The target was a HigA-family addiction module antidote protein from Idiomarinaceae, or possibly one domain of it: MNTYKSKLPIKHSGRLFSERFLSRYDITVKNAAQKLYLHPSTLSRFLNGQIAVSCSLALKLEIATGVSAQFWIAWQNDYDLQQIEMLRKERIDAEPLLDIA

The starting binder was a nanobody, numbered sequentially along its chain: QVQLVESGGGLVQTGGSLRLSCAASGRTSSIYEMGWFRQAPGKEREFVSSIIVFNGITFYANSVKGRFTISRDNAKNTVYLQMNSLKAEDTAVYYCAAEVFDPSSIYSGPFTEYWGQGTQVTVSS

Modelled complex:
């Protein structure tokens, strides 16, 4: 059994969609946006990793690609968890909600 | 996990025909695309043809277009490669491959994880 835990960068689900489906099958962003019933700017932000896959978009992707909404959500979750570990190295402005007397 | 078993290879004369089969078993509902690759002695494995499971769209390498036809039996999770007008350059081991989208796996690219053991096709003059 291969139990590789990814030490490799996980791609944002939008990058995965762009590379595996749009580039693989020569589909333009304009045509994809039409098929997904999305504004092209919304789709571009998804493809560039600026917004995560939403539940609604995951269902649209399932209809358009045949790959389940569950896959898209789970993939994005794994990407987000990896991003959290990278962000831990940066200063994050937040304070505890409760004061320790 | 998906298992793939090829069959139908053999010896055939130039200009002849042969039909390869690839039966999939295991978690077959996860299969997105199935395809055929081939490897001649001393050469790299090369793409031949593929079919997307849910909509039946097919792809072909330029070297086989018009001569080879890929098809799928939905009920049997089996993919076929009908090879017509065979040439000596088609001599190779033919491998079946599958691409799976599984939330629990690492995606490394298409056709990277599931392969059959191959079936020999020999085209003699």
């Amino acid at each position: 059994m291969n139990t590789y835990k990814s030490k490799l960068p996980i791609k944002h689900s939008g990058r995965l969609f762009s590379e595996r489906f749009l580039s693989r099958y020569d589909i333009t962003v304009k045509n994809a946006a039409q098929k997904l019933y999305l504004h092209p700017s919304t789709l571009s932000r998804f493809l560039n990793g600026q917004i995560a896959v939403s539940c609604s978009l995951a269902l649209k992707l399932e209809i358009a690609t045949g790959v389940s909404a569950q896959f898209w959500i789970a993939w994005q979750n794994d990407y987000d968890l990896q991003q959290i570990e990278m962000l831990r190295k940066e200063r994050i402005d937040a304070e505890p909600l409760l004061d320790i007397a | 996990q998906v298992q793939l078993v090829e069959s139908g290879g053999g010896l055939v004369q130039t200009g002849g025909s042969l039909r390869l089969s690839c039966a999939a078993s295991g978690r077959t509902s996860s299969i997105y695309e199935m395809g055929w690759f081939r490897q001649a002695p001393g050469k790299e494995r090369e793409f031949v043809s593929s079919i997307i499971v849910f909509n039946g769209i097919t792809f072909y390498a330029n070297s086989v277009k018009g001569r080879f036809t890929i098809s799928r039996d939905n009920a049997k999770n089996t993919v076929y490669l009908q090879m017509n007008s065979l040439k000596a350059e088609d001599t190779a081991v033919y491998y079946c491959a599958a691409e799976v989208f599984d939330p629990s796996s690492i995606y490394s690219g298409p056709f990277t994880e599931y392969w059959g053991q191959g079936t020999q096709v020999t085209v003699s003059s």

The site was mostly helical. The target's Arg20 and Arg24 offered positive charge beside the rings of Phe21 and Tyr25, while Leu16, Val67, Phe71, Ala74 and Trp75 formed a hydrophobic surface. CDR1 and CDR2 of the binder lay around the arginines, Tyr25 and Thr65, and CDR3 reached toward Trp75. All structures and outcomes here are computed predictions, and real binding may differ.

The first candidate combined I52R in CDR2 with S105R in CDR3, and its predicted affinity was far lower than that of the starting design, the initial reference. The binder's Ile52 had packed against the target's Tyr25, while Ser105 only grazed Trp75. Both became long, positive side chains, but no reliable pose emerged to show where they went.

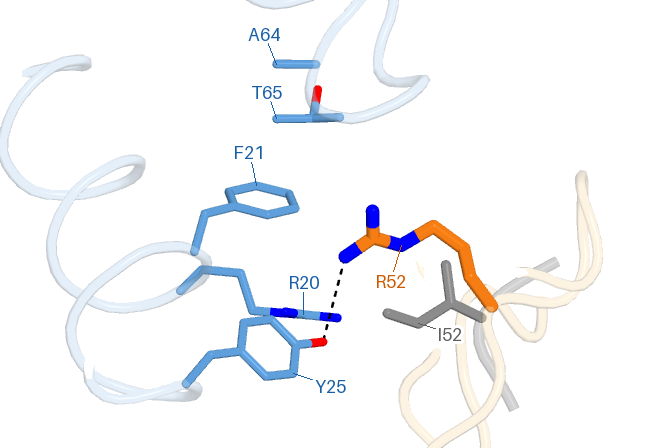
I52R near the target's Arg20, Phe21 and Tyr25, with the old side chain gray, the new one orange and target residues blue. Here and below, any dashes link polar atoms that lie close in one sampled model; some don't hold up in repeat predictions, and the text doesn't count them.

With I52V, F54T and I106W, the design underperformed in silico. Valine shortened the side chain facing the target's Tyr25, threonine removed the CDR2 ring lying on Thr65 and Gly66, and tryptophan enlarged a CDR3 contact with Lys5. Lost packing or crowding was plausible, though the pose was too uncertain to tell.

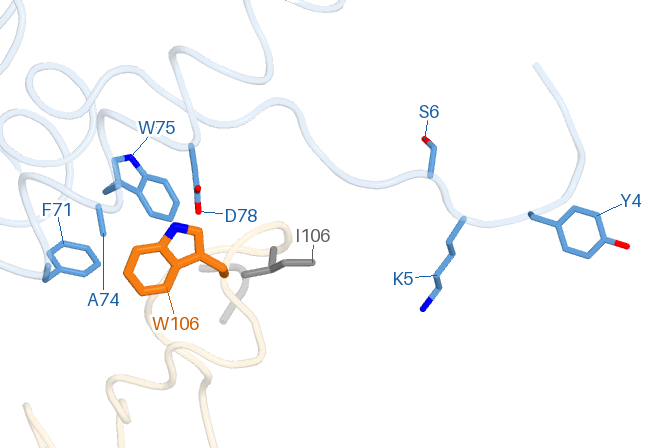
I106W with the target's Tyr4, Lys5, Trp75 and Asp78.

E33I, I52L and F101L together were predicted to diminish binding greatly, leaving no dependable pose. In CDR1, Glu33 had formed salt bridges with the target's Arg20 and Arg24 and a hydrogen bond with Tyr25, none of which an isoleucine side chain can make. The leucines reshaped the other Tyr25 contact and replaced a CDR3 ring that had rested on Arg20, Phe21, Val67 and Phe71.

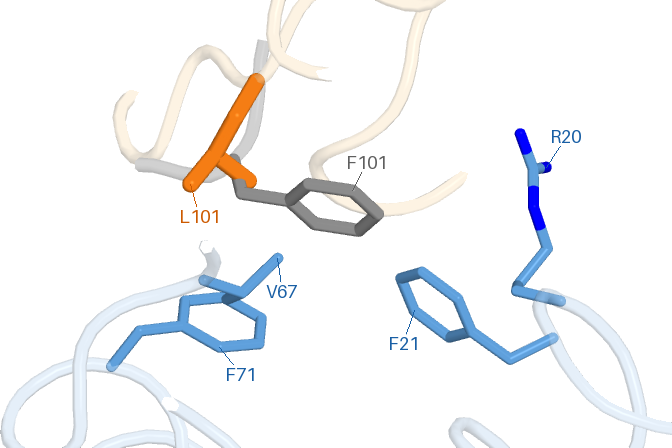
F101L among the target's Arg20, Phe21, Val67 and Phe71.

A candidate carrying Y32E, F59Y and S105V was far inferior by the score and could not be placed with confidence. Tyr32 in CDR1 had packed on the target's Arg20, Phe21 and Val67 and hydrogen-bonded to the Thr65 backbone. Glutamate may have suited that largely nonpolar spot poorly, although the hydroxyl added to Phe59, a CDR2 partner of Tyr25, or the valine near Trp75 could have contributed.

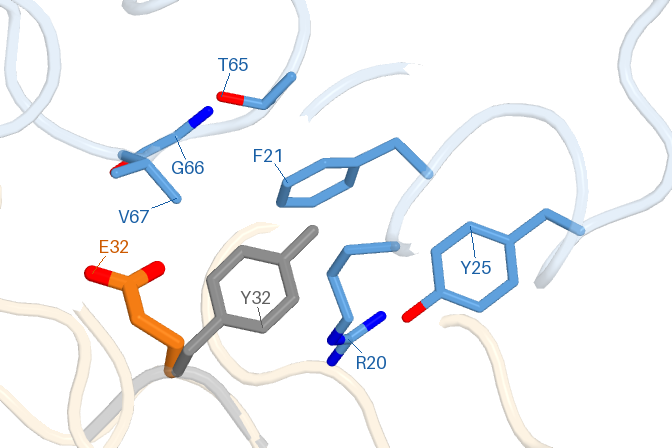
Y32E laid onto the reference pose, near the target's Arg20, Phe21, Thr65 and Val67.

Predicted affinity also decreased sharply with Y32Q, E33Y and D102E. These mutations removed both the ring and the negative charge that CDR1 had presented to the target's Arg20, and lengthened a CDR3 aspartate that just brushed Phe71. The CDR1 losses seemed the likelier cause, but no firm pose supported that reading.

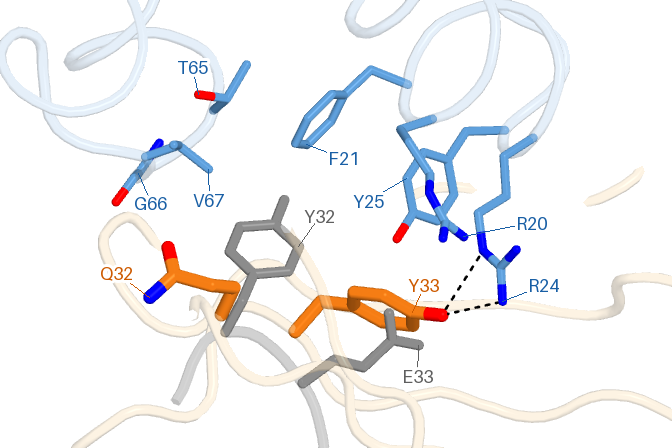
E33Y and Y32Q facing the target's Arg20, Phe21, Arg24 and Tyr25.

The pair F54L and D102F underperformed badly in silico, again without a trustworthy pose. Leucine lacked the flat face that Phe54 had laid on the target's Thr65 and Gly66, and phenylalanine replaced a small acid at the edge of Phe71, possibly disturbing the CDR3 loop.

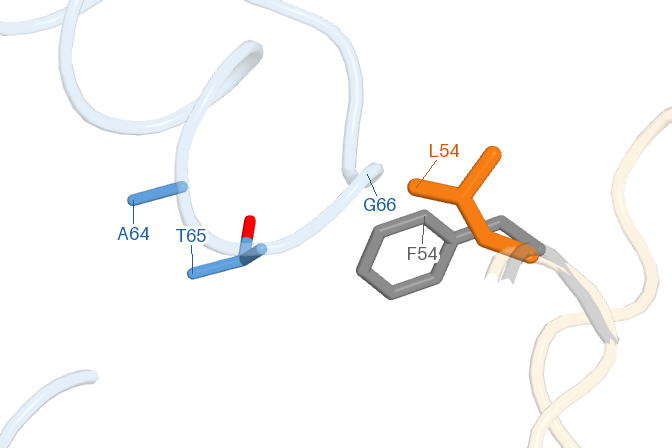
F54L laid onto the reference pose, beside the target's Ala64, Thr65 and Gly66.

For I52P with F101V, predicted affinity was much lower and the binding mode unresolved. Proline may have strained CDR2 opposite the target's Tyr25, and valine was probably too short to span Phe21, Val67 and Phe71 as Phe101 had.

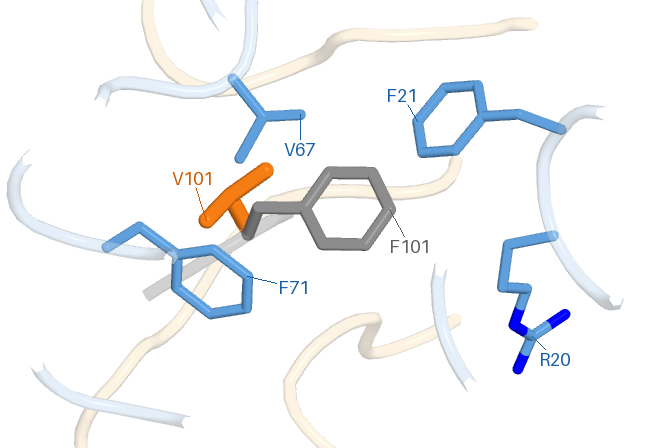
F101V with the target's Arg20, Phe21, Val67 and Phe71.

Three CDR3 mutations, P103E, S105R and G109D, increased predicted affinity, and this candidate became the reference. Pro103 had packed on the target's Phe71 and Ala74, whereas Glu103 merely skimmed Ser68 and Phe71. Arg105 grazed Trp75 as serine had, and position 109 still had no steady partner, so these contacts did not explain the gain. The loop may have resettled, since the binder's Tyr107 no longer lay on Leu16 and Trp75, and its Pro110 now covered them.

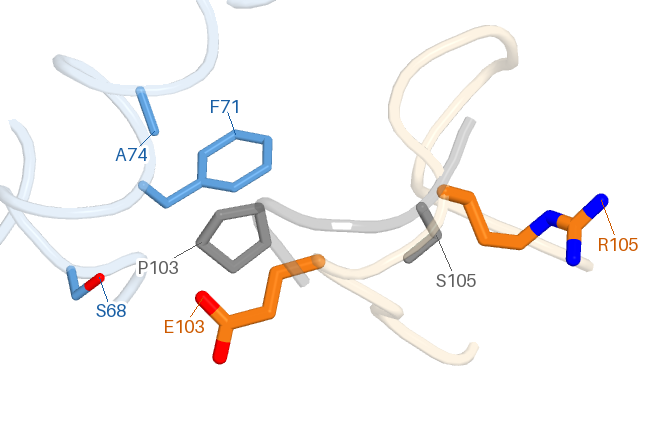
S105R and P103E near the target's Ser68, Phe71 and Ala74.

E103P, R105Y and Y107R gave a design that was inferior by the score. The restored proline packed on the target's Phe71 again, but Tyr105 lost the light touch on Trp75, which Arg107 picked up. Regaining the proline contact was evidently not enough in this combination.

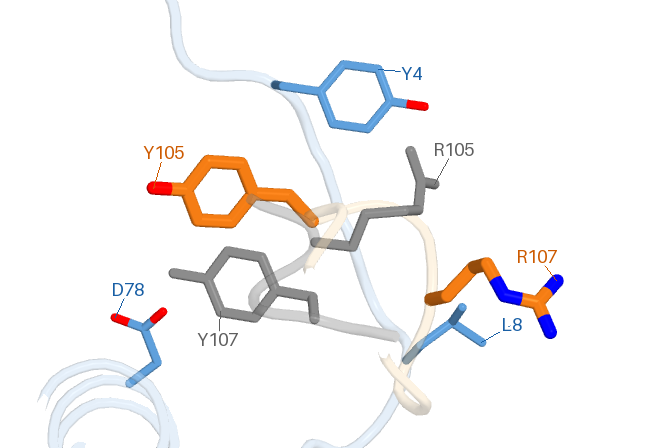
R105Y and Y107R, with the old binder laid onto the new pose, near the target's Tyr4, Leu8 and Asp78.

F59W with P110Y was predicted to diminish binding severely. Pro110 had nestled against the target's Leu16, Phe71 and Trp75, and Phe59 against Tyr25. Both replacements were larger and may not have fitted, though the model found no convincing pose.

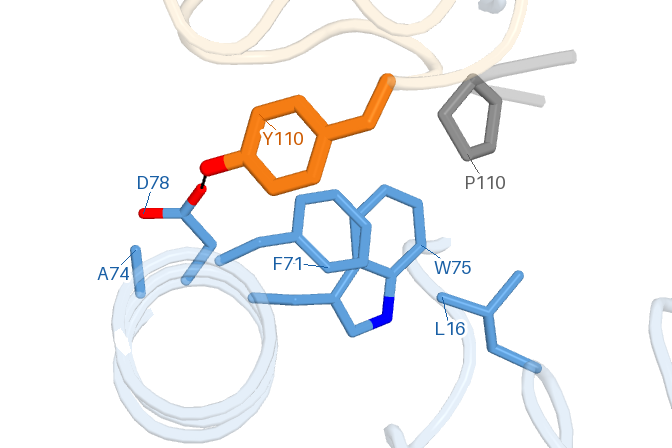
P110Y beside the target's Leu16, Phe71 and Trp75.

After P110I and F111L, both in CDR3, predicted affinity decreased steeply. Ile110 kept the proline's partners, while Leu111 held the target's Arg20 but lost the Phe21 contact that Phe111 had made. The binder's Phe101 gained packing on Phe21, and Glu103 formed hydrogen bonds with Ser68, yet these did not compensate. Proline's rigidity, the ring at 111, or both may have mattered.

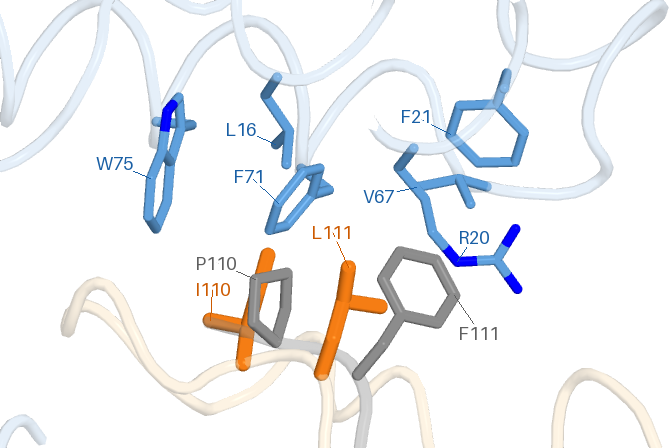
P110I and F111L against the target's Leu16, Arg20, Phe21, Phe71 and Trp75.

The candidate with E33Q, Y107W and F111M was greatly inferior by the score and had no credible pose. Glutamine could still hydrogen-bond but could not form Glu33's salt bridges with the target's Arg20 and Arg24. Methionine removed the ring on Arg20 and Phe21, while tryptophan enlarged a residue that had no steady contact.

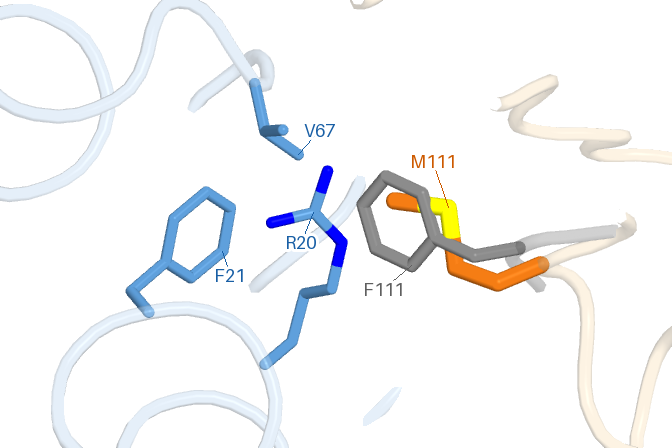
F111M laid onto the reference pose, near the target's Arg20, Phe21 and Val67.

I52R with E113I outperformed the reference in silico and took its place. Where Ile52 had packed on the target's Tyr25, arginine hydrogen-bonded to it and packed on Phe21, despite sitting close to the like charge of Arg20. In CDR3, Ile113 brushed Arg24, where glutamate had made no steady contact. The framework's Phe47 gained packing on Tyr25, and Glu33 lost its salt bridge with Arg24. Neither mutation could be credited alone. Arg52 and Arg105 had also been paired in the first candidate, so their value apparently depended on the surrounding sequence.

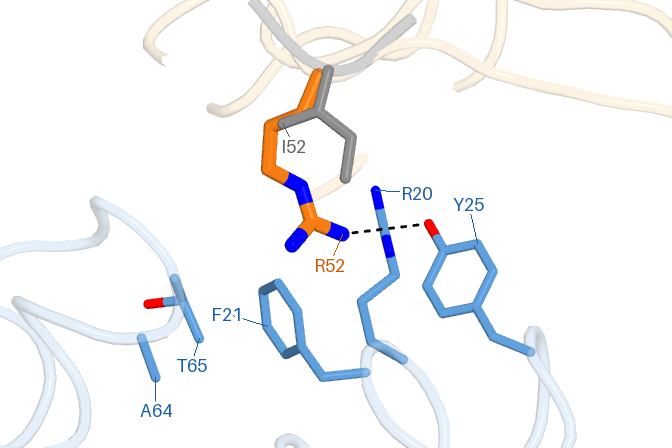
I52R among the target's Arg20, Phe21, Tyr25 and Thr65.

Predicted affinity was far lower with R52S, R105K and S108G, and the pose became unreliable. In the new reference, Arg105 lay along the target's Phe71, Ala74 and Trp75 and formed a salt bridge with Asp78. Lysine kept the charge but lacked the flat guanidinium group that suits aromatic surfaces. Serine probably could not reproduce Arg52's contacts, and glycine may have loosened CDR3 where Ser108 skimmed Trp75 and the loop around Leu8.

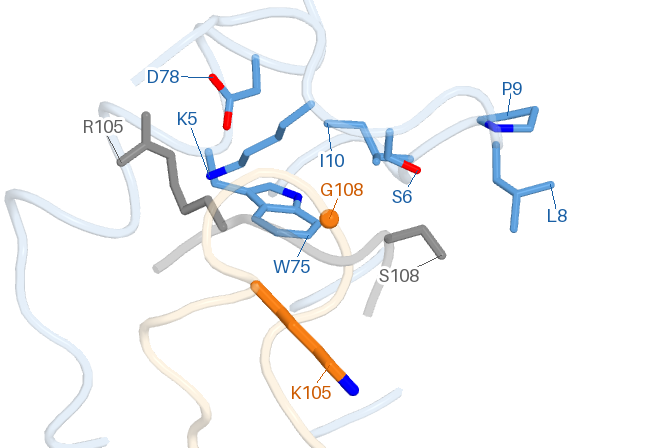
R105K and S108G laid onto the reference pose, near the target's Leu8, Trp75 and Asp78.

S104Y, I106F and S108T, all in CDR3, caused a large decrease in predicted affinity. Tyr104 found no steady partner, like the serine before it. Phe106 newly grazed the target's Ile10 and Asp78, and Thr108 packed on Leu8, but the binder's Arg105 lost its packing on Ala74. Added bulk may have shifted the loop, although these modest changes hardly explained so large a drop.

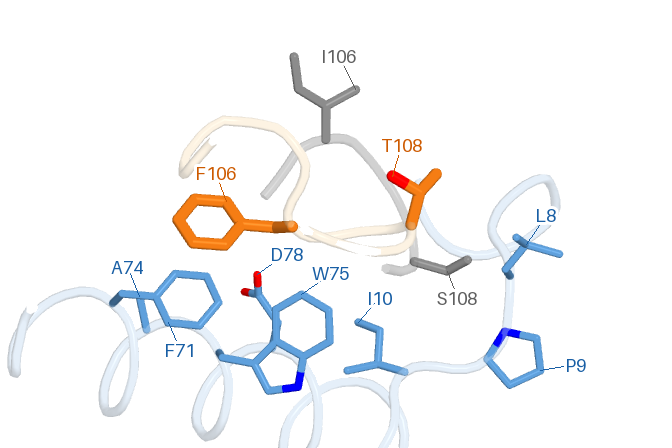
S108T and I106F near the target's Leu8, Ile10, Ala74 and Asp78.

F54L, F101L and R105K underperformed by a wide margin in silico, with no well-defined pose. Each kept the hydrophobicity or charge of the original but gave up a flat group: Phe54 on the target's Thr65 and Gly66, Phe101 on Val67 and Phe71, and Arg105 beside Trp75. Shape therefore seemed to matter, though the individual effects could not be separated.

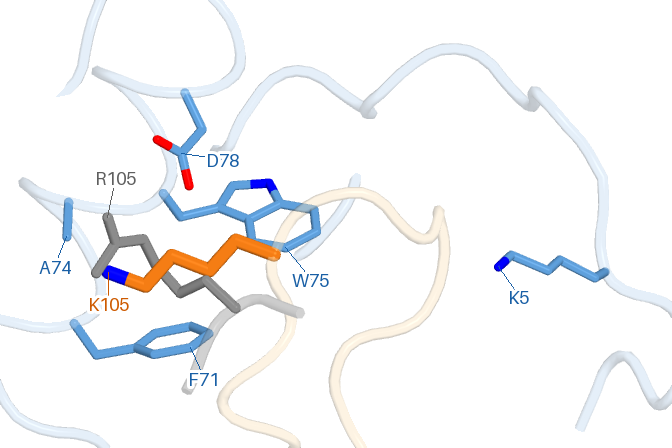
R105K with the target's Phe71, Ala74, Trp75 and Asp78.

The best design carried I52R, P103E, S105R, G109D and E113I. It was far superior to the start by the score, with a moderately confident predicted interface: QVQLVESGGGLVQTGGSLRLSCAASGRTSSIYEMGWFRQAPGKEREFVSSIRVFNGITFYANSVKGRFTISRDNAKNTVYLQMNSLKAEDTAVYYCAAEVFDESRIYSDPFTIYWGQGTQVTVSS

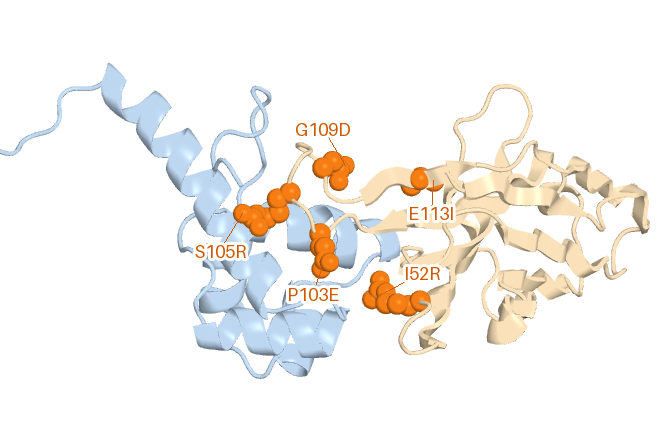
The whole final complex, with the target pale blue, the binder pale orange and side chains that differ from the start as orange spheres.

For this target, the predictions favored acids at binder positions 33 and 99 to meet Arg20, with Glu99 also reaching Arg24. They favored aromatic rings over the nonpolar surfaces: Tyr32 and Phe111 on the target's Arg20 and Phe21, Phe101 on Val67 and Phe71, Phe54 on Thr65 and Gly66, and Phe47 and Phe59 on Tyr25. A compact proline at 110 suited Leu16, Phe71 and Trp75. In the final background, arginines at 52 and 105 combined packing with polar bonds to Tyr25 and Asp78, respectively. The predictions argued against neutralizing Glu33, trading interface rings for aliphatic or polar side chains, replacing Pro110, or adding bulk around the CDR3 tip. Every candidate carried several mutations, so these preferences remained inferences from combinations.